Mutations in an antibody Fv modelled against translation initiation factor 1A

Target sequence: MINKNKKKQNNPDNEEEQITEARVRFPKKGELFGIIESRLGCGRMNVICSDGKTRIGRVPGKFKRRLWLREADVVIIKKWEFQGDKKGDVLYKYRKSQIGFLKKKNYLKSLNL

Starting Fv: VH: EVQLVESGGGLVQPGGSLRLSCAASGFTFSRNKMSWVRQAPGKGLEWVSVIFADGSTYYADSVKGRFTISRHNSKNTLYLQMNSLRAEDTAVYYCARFLLRIAVWGQGTTVTVSS VL: DIVMTQSPSFLSASVGDRVTITCRASQGINDNLLAWYQQKPGKAPKLLIYAASILQSGVPSRFSGSGSGTEFTLTISSLQPEDFATYYCQQLPTGGGSTFGQGTKLEIK

The site centred on target strands carrying Ile35, Glu37, Arg39, Leu40 and Ile48. It took in the neighbouring Glu71 and Ala72 and extended to helical Lys103 and the C-terminal Asn112 and Leu113. Heavy- and light-chain residues are prefixed H: and L:, unprefixed residues belong to the target, and numbering is sequential along each chain. All structures and binding effects described here were computed, not measured. Each step was made from, and compared with, the best design so far.

Step 1. H:D54A removed a CDR-H2 carboxylate that lay against Arg39 and formed a salt bridge with it. Predicted affinity fell. The alanine only grazed Leu40 and Gly41, the pose shifted, and H:Phe52, H:Ser56 and H:Tyr58 all lost their contacts with Arg39. The charge pair probably anchored this whole cluster.

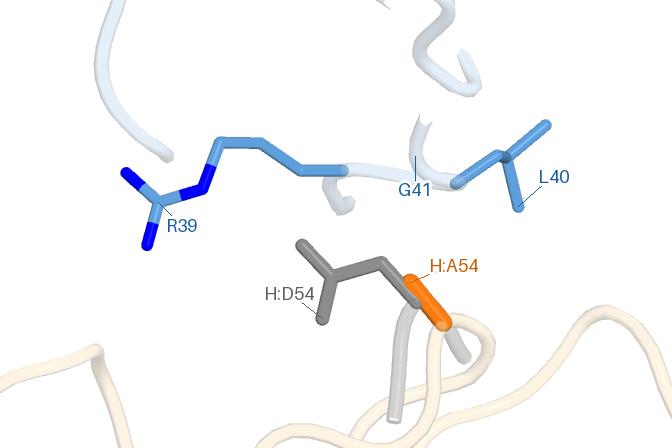
H:D54A near Arg39, Leu40 and Gly41, with the old side chain gray, the new one orange and target residues blue. Here and below, any dashes link polar atoms that lie close in one sampled model; the text counts only contacts that most of the models share.

Step 2. H:R31I + L:P93K replaced a CDR-H1 arginine that rested on Leu40 and Ile56, with a backbone hydrogen bond to Asn46, and a CDR-L3 proline that skimmed Glu71. The variant was a much poorer predicted binder. It could not be placed reliably on the target, and the mutations' separate effects remained unknown.

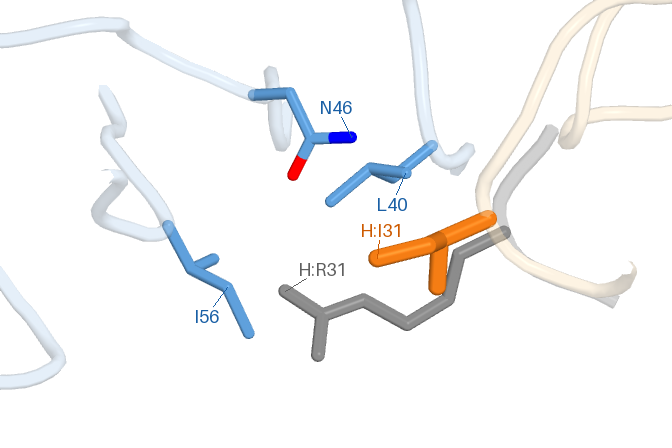
H:R31I with Leu40, Asn46 and Ile56.

Step 3. H:K33R exchanged a CDR-H1 lysine that both packed against Glu71 and paired with its charge. The mutation was predicted to destabilize the complex. Arginine kept the salt bridge but not the packing, and H:Arg31 lost its bond to Asn46, although L:Asn32 gained one to the Ala72 backbone. The bulkier guanidinium perhaps fitted less well.

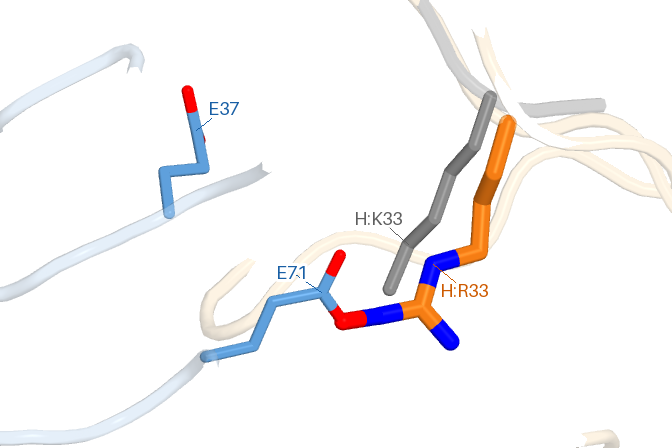
H:K33R with Glu37 and Glu71.

Step 4. H:F52K + H:A103S altered the CDR-H2 ring lying against Arg39 and a CDR-H3 alanine with no lasting target contact. Predicted affinity fell sharply, and no dependable binding geometry emerged. Swapping a ring for a positive charge beside Arg39 was a plausible cause, but neither mutation was tested alone.

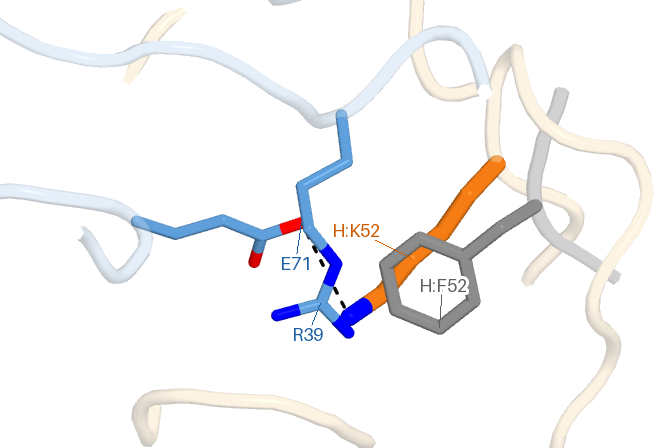
H:F52K with Arg39 and Glu71.

Step 5. H:S56E + L:P93I changed a CDR-H2 serine hydrogen-bonded to Arg39 and the proline at the edge of Glu71. This pair gave a poorer predicted binder. The glutamate formed a salt bridge with Arg39, while the isoleucine remained marginal to Glu71. These contacts did not explain the decline, which could have come from either mutation.

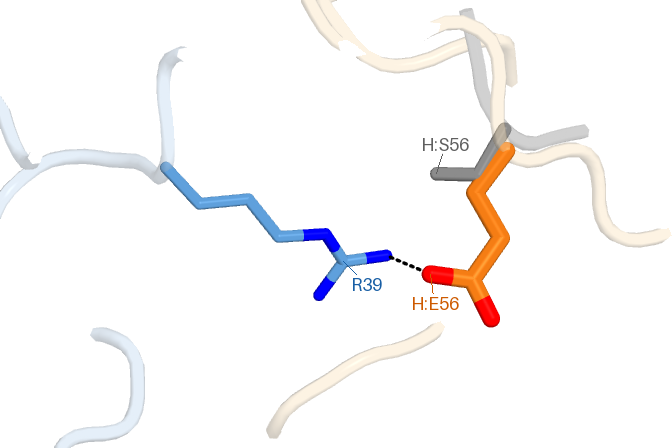
H:S56E with Arg39.

Step 6. H:F52G stripped away the side chain that rested on Arg39, with no accompanying change. It was predicted to destabilize the complex severely. The Fv's placement became uncertain, suggesting that the ring was an important support, as aromatic faces often are for arginine.

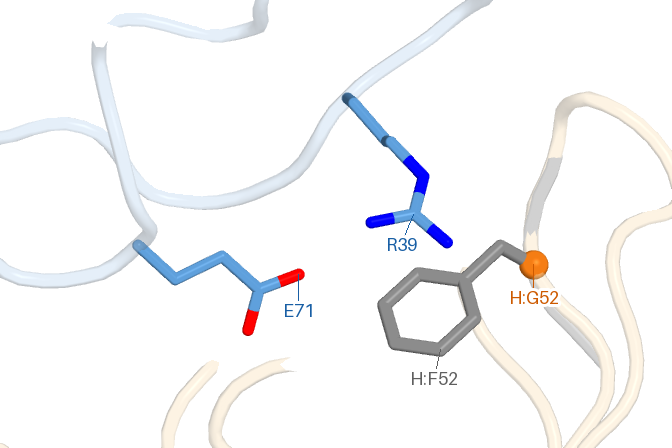
H:F52G laid onto the earlier design's pose, with Arg39 and Glu71.

Step 7. H:R101S shortened a CDR-H3 residue that leaned on Ile48. Predicted affinity dropped, and the model offered no trustworthy pose. Serine was presumably too short to supply the packing of the long arginine side chain.

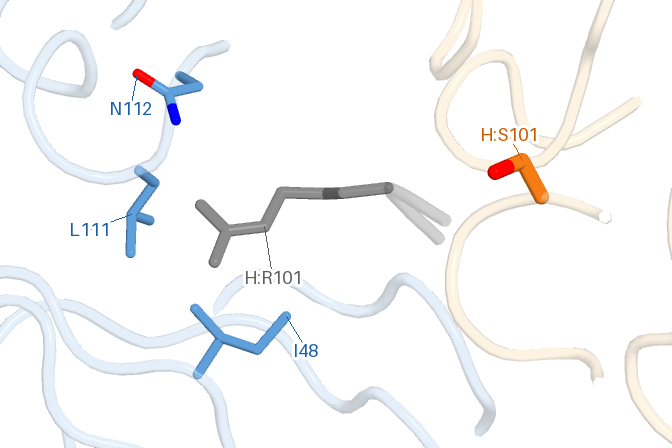
H:R101S laid onto the earlier design's pose, with Ile48, Leu111 and Asn112.

Step 8. H:F52Y added a hydroxyl to the ring beside Arg39. The variant was a better predicted binder and became the best design so far. Tyrosine stayed against Arg39 while also packing on Glu71 and hydrogen-bonding to it. The L:Gly95 backbone gained a bond to Glu71, though H:Arg31 left Leu40. Linking the two charged target residues through one side chain probably accounted for the gain.

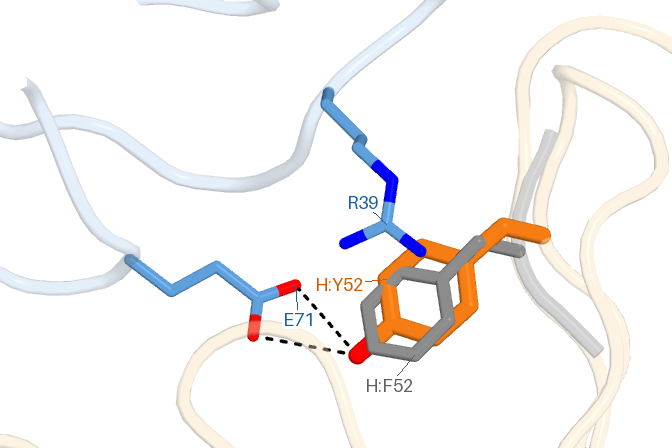
H:F52Y with Arg39 and Glu71.

Step 9. H:Y58D put an acid in place of a CDR-H2 tyrosine that hydrogen-bonded to Arg39. Predicted affinity fell. Aspartate made no persistent target contact, and the bond between L:Gly95 and Glu71 disappeared. Despite its complementary charge, it was probably too short to reach Arg39.

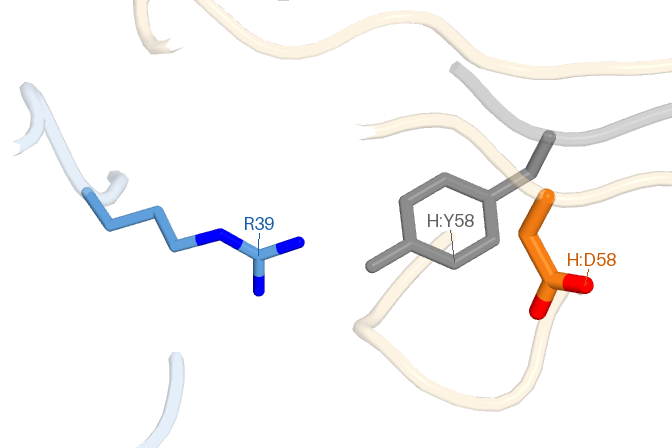
H:Y58D with Arg39.

Step 10. L:N32F replaced a CDR-L1 asparagine that sat against Ile35. The mutation was predicted to stabilize the complex and was carried forward alongside H:F52Y. Phenylalanine contacted Ile35, Val74, Ile99 and Leu113, apparently covering a hydrophobic patch that the small polar amide had left largely unused.

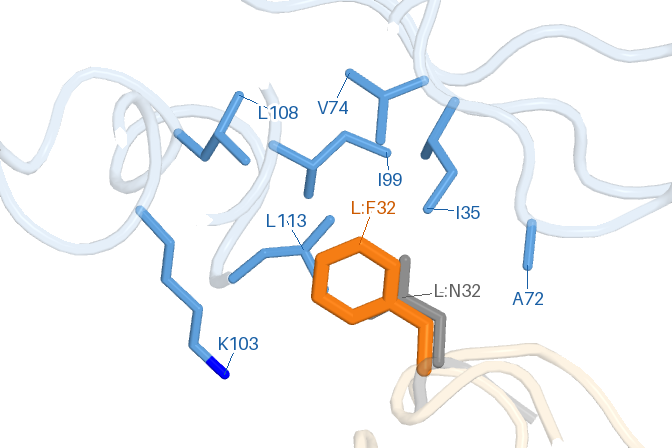
L:N32F with Ile35, Ala72, Val74, Ile99, Lys103, Leu108 and Leu113.

Step 11. H:Y52L substituted an aliphatic side chain for the tyrosine that touched Arg39 and bonded to Glu71. The result was a far poorer predicted binder, with no well-defined position on the target. Hydrophobic bulk seemed insufficient here, since leucine offered neither a flat ring nor a hydroxyl.

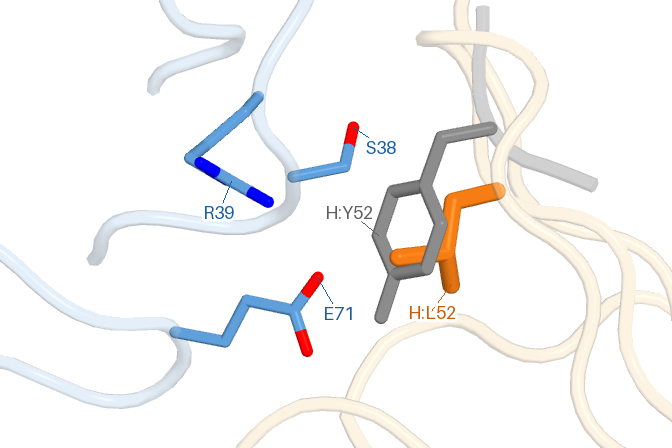
H:Y52L with Ser38, Arg39 and Glu71.

Step 12. H:Y52G removed that same side chain from between Arg39 and Glu71. Predicted affinity fell steeply. Glycine held no stable contact, H:Asp54 lost its Arg39 salt bridge and Gly41 packing, and H:Ser56 lost its bond to Arg39. L:Tyr50 gained packing on Asn112. As step 6 had suggested, the ring likely helped organize its CDR-H2 neighbours.

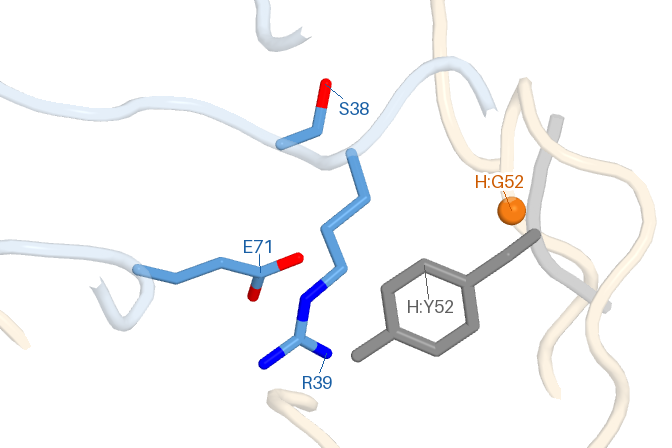
H:Y52G with Ser38, Arg39 and Glu71.

Step 13. H:R31K conserved the charge of a residue that lay on Ile56 and made a backbone hydrogen bond to Asn46. Predicted affinity was essentially unchanged, and the mutation was not kept. Lysine preserved that bond and contacted Leu40 instead, while H:Leu100 and L:Asn30 lost hydrogen bonds to Glu37 and Ala72, respectively. Either long, basic side chain appeared acceptable.

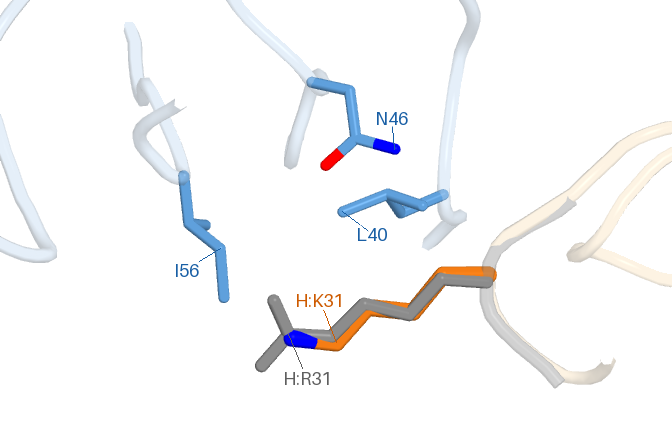
H:R31K with Leu40, Asn46 and Ile56.

Step 14. H:I102S + L:Y50K changed a CDR-H3 isoleucine without consistent target contact and a framework tyrosine hydrogen-bonded to the Asn112 backbone. Predicted affinity rose, and both mutations entered the best design so far. The serine remained clear of the target, whereas the lysine packed on Leu113. H:Arg101 traded a bond to the Leu111 backbone for packing on Leu113, H:Leu100 exchanged Ala72 for Ile48, and L:Asp31 gained a salt bridge with Lys103. A better fit around the target's C-terminal end may have been responsible, but neither mutation could be credited individually.

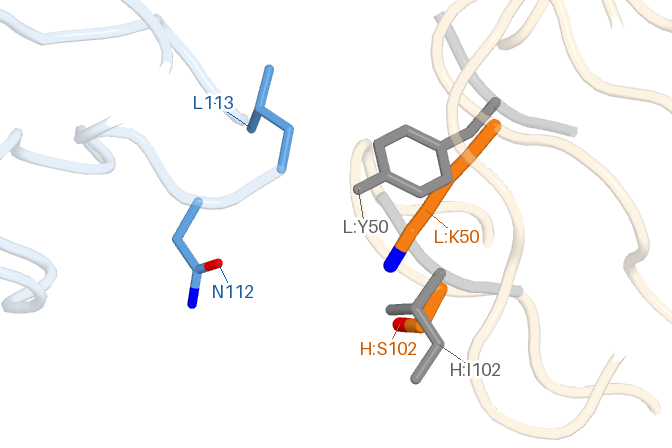
L:Y50K + H:I102S with Asn112 and Leu113.

Step 15. L:T94I replaced a CDR-L3 threonine that only brushed Arg70 and Glu71. The variant was about as good a predicted binder and was not retained. Isoleucine did pack on Glu71, but nonpolar contact with this charged loop seemed to add little.

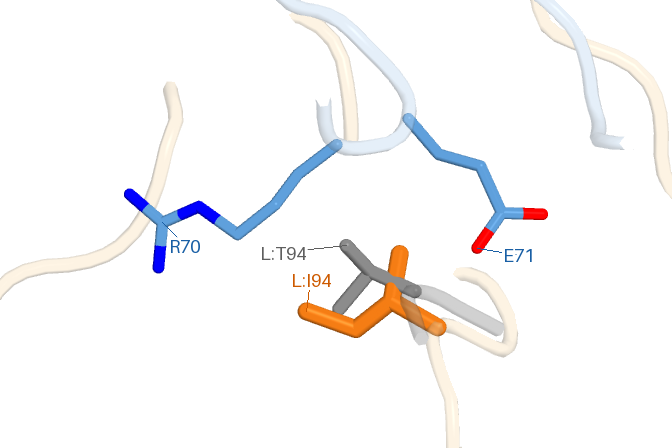
L:T94I with Arg70 and Glu71.

Step 16. H:L99R introduced a positive charge where a CDR-H3 leucine lay against Glu37. The predicted stability of the complex hardly changed, so leucine stayed. Arginine likewise packed on Glu37, and H:Leu100 regained Ala72. No salt bridge formed, which may explain why the charge brought no benefit.

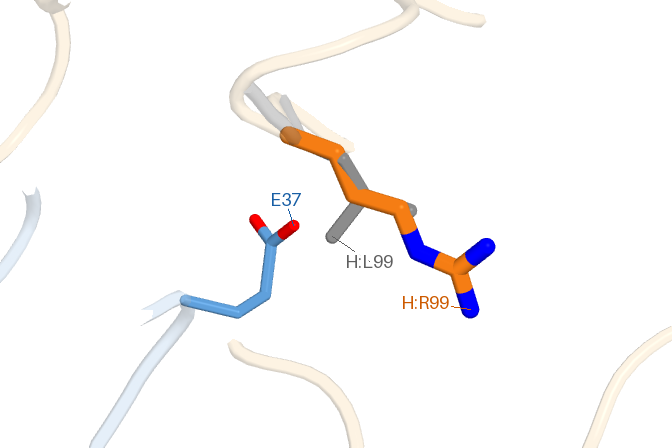
H:L99R with Glu37.

The best design overall came from step 14 and carried H:F52Y + H:I102S + L:N32F + L:Y50K. It was a far better predicted binder than the starting Fv, and its interface was modelled with confidence.

Final Fv: VH: EVQLVESGGGLVQPGGSLRLSCAASGFTFSRNKMSWVRQAPGKGLEWVSVIYADGSTYYADSVKGRFTISRHNSKNTLYLQMNSLRAEDTAVYYCARFLLRSAVWGQGTTVTVSS VL: DIVMTQSPSFLSASVGDRVTITCRASQGINDFLLAWYQQKPGKAPKLLIKAASILQSGVPSRFSGSGSGTEFTLTISSLQPEDFATYYCQQLPTGGGSTFGQGTKLEIK

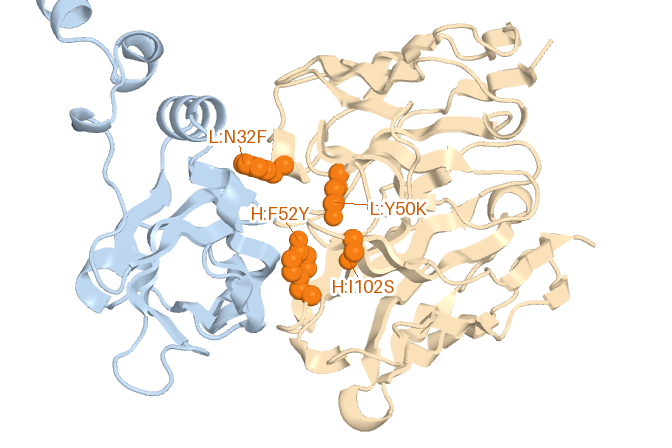
The final complex, with the target pale blue, the Fv pale orange and side chains differing from the start shown as orange spheres.

The predictions favored a binder that engaged Arg39 and Glu71 together. This called for an aromatic ring at H:52, preferably tyrosine, supported by the H:Asp54 carboxylate, the long reach of H:Tyr58 and a lysine at H:33. They also favored a large hydrophobic side chain, L:Phe32, over Ile35, Val74 and Leu113. H:Leu100 covered Ile35, Glu37 and Ile48, and the long H:Arg101 spanned Ile48 and Leu113. L:Lys50 and H:Ser102 were favored as a pair, while H:31, H:99 and L:94 tolerated the single substitutions tried without predicted gain. The changes to avoid were losing the ring at H:52, removing the acid at H:54, enlarging H:33 to arginine and shortening H:58 or H:101. Adding a complementary charge near Arg39 or Glu37 did not raise predicted affinity in any variant tried.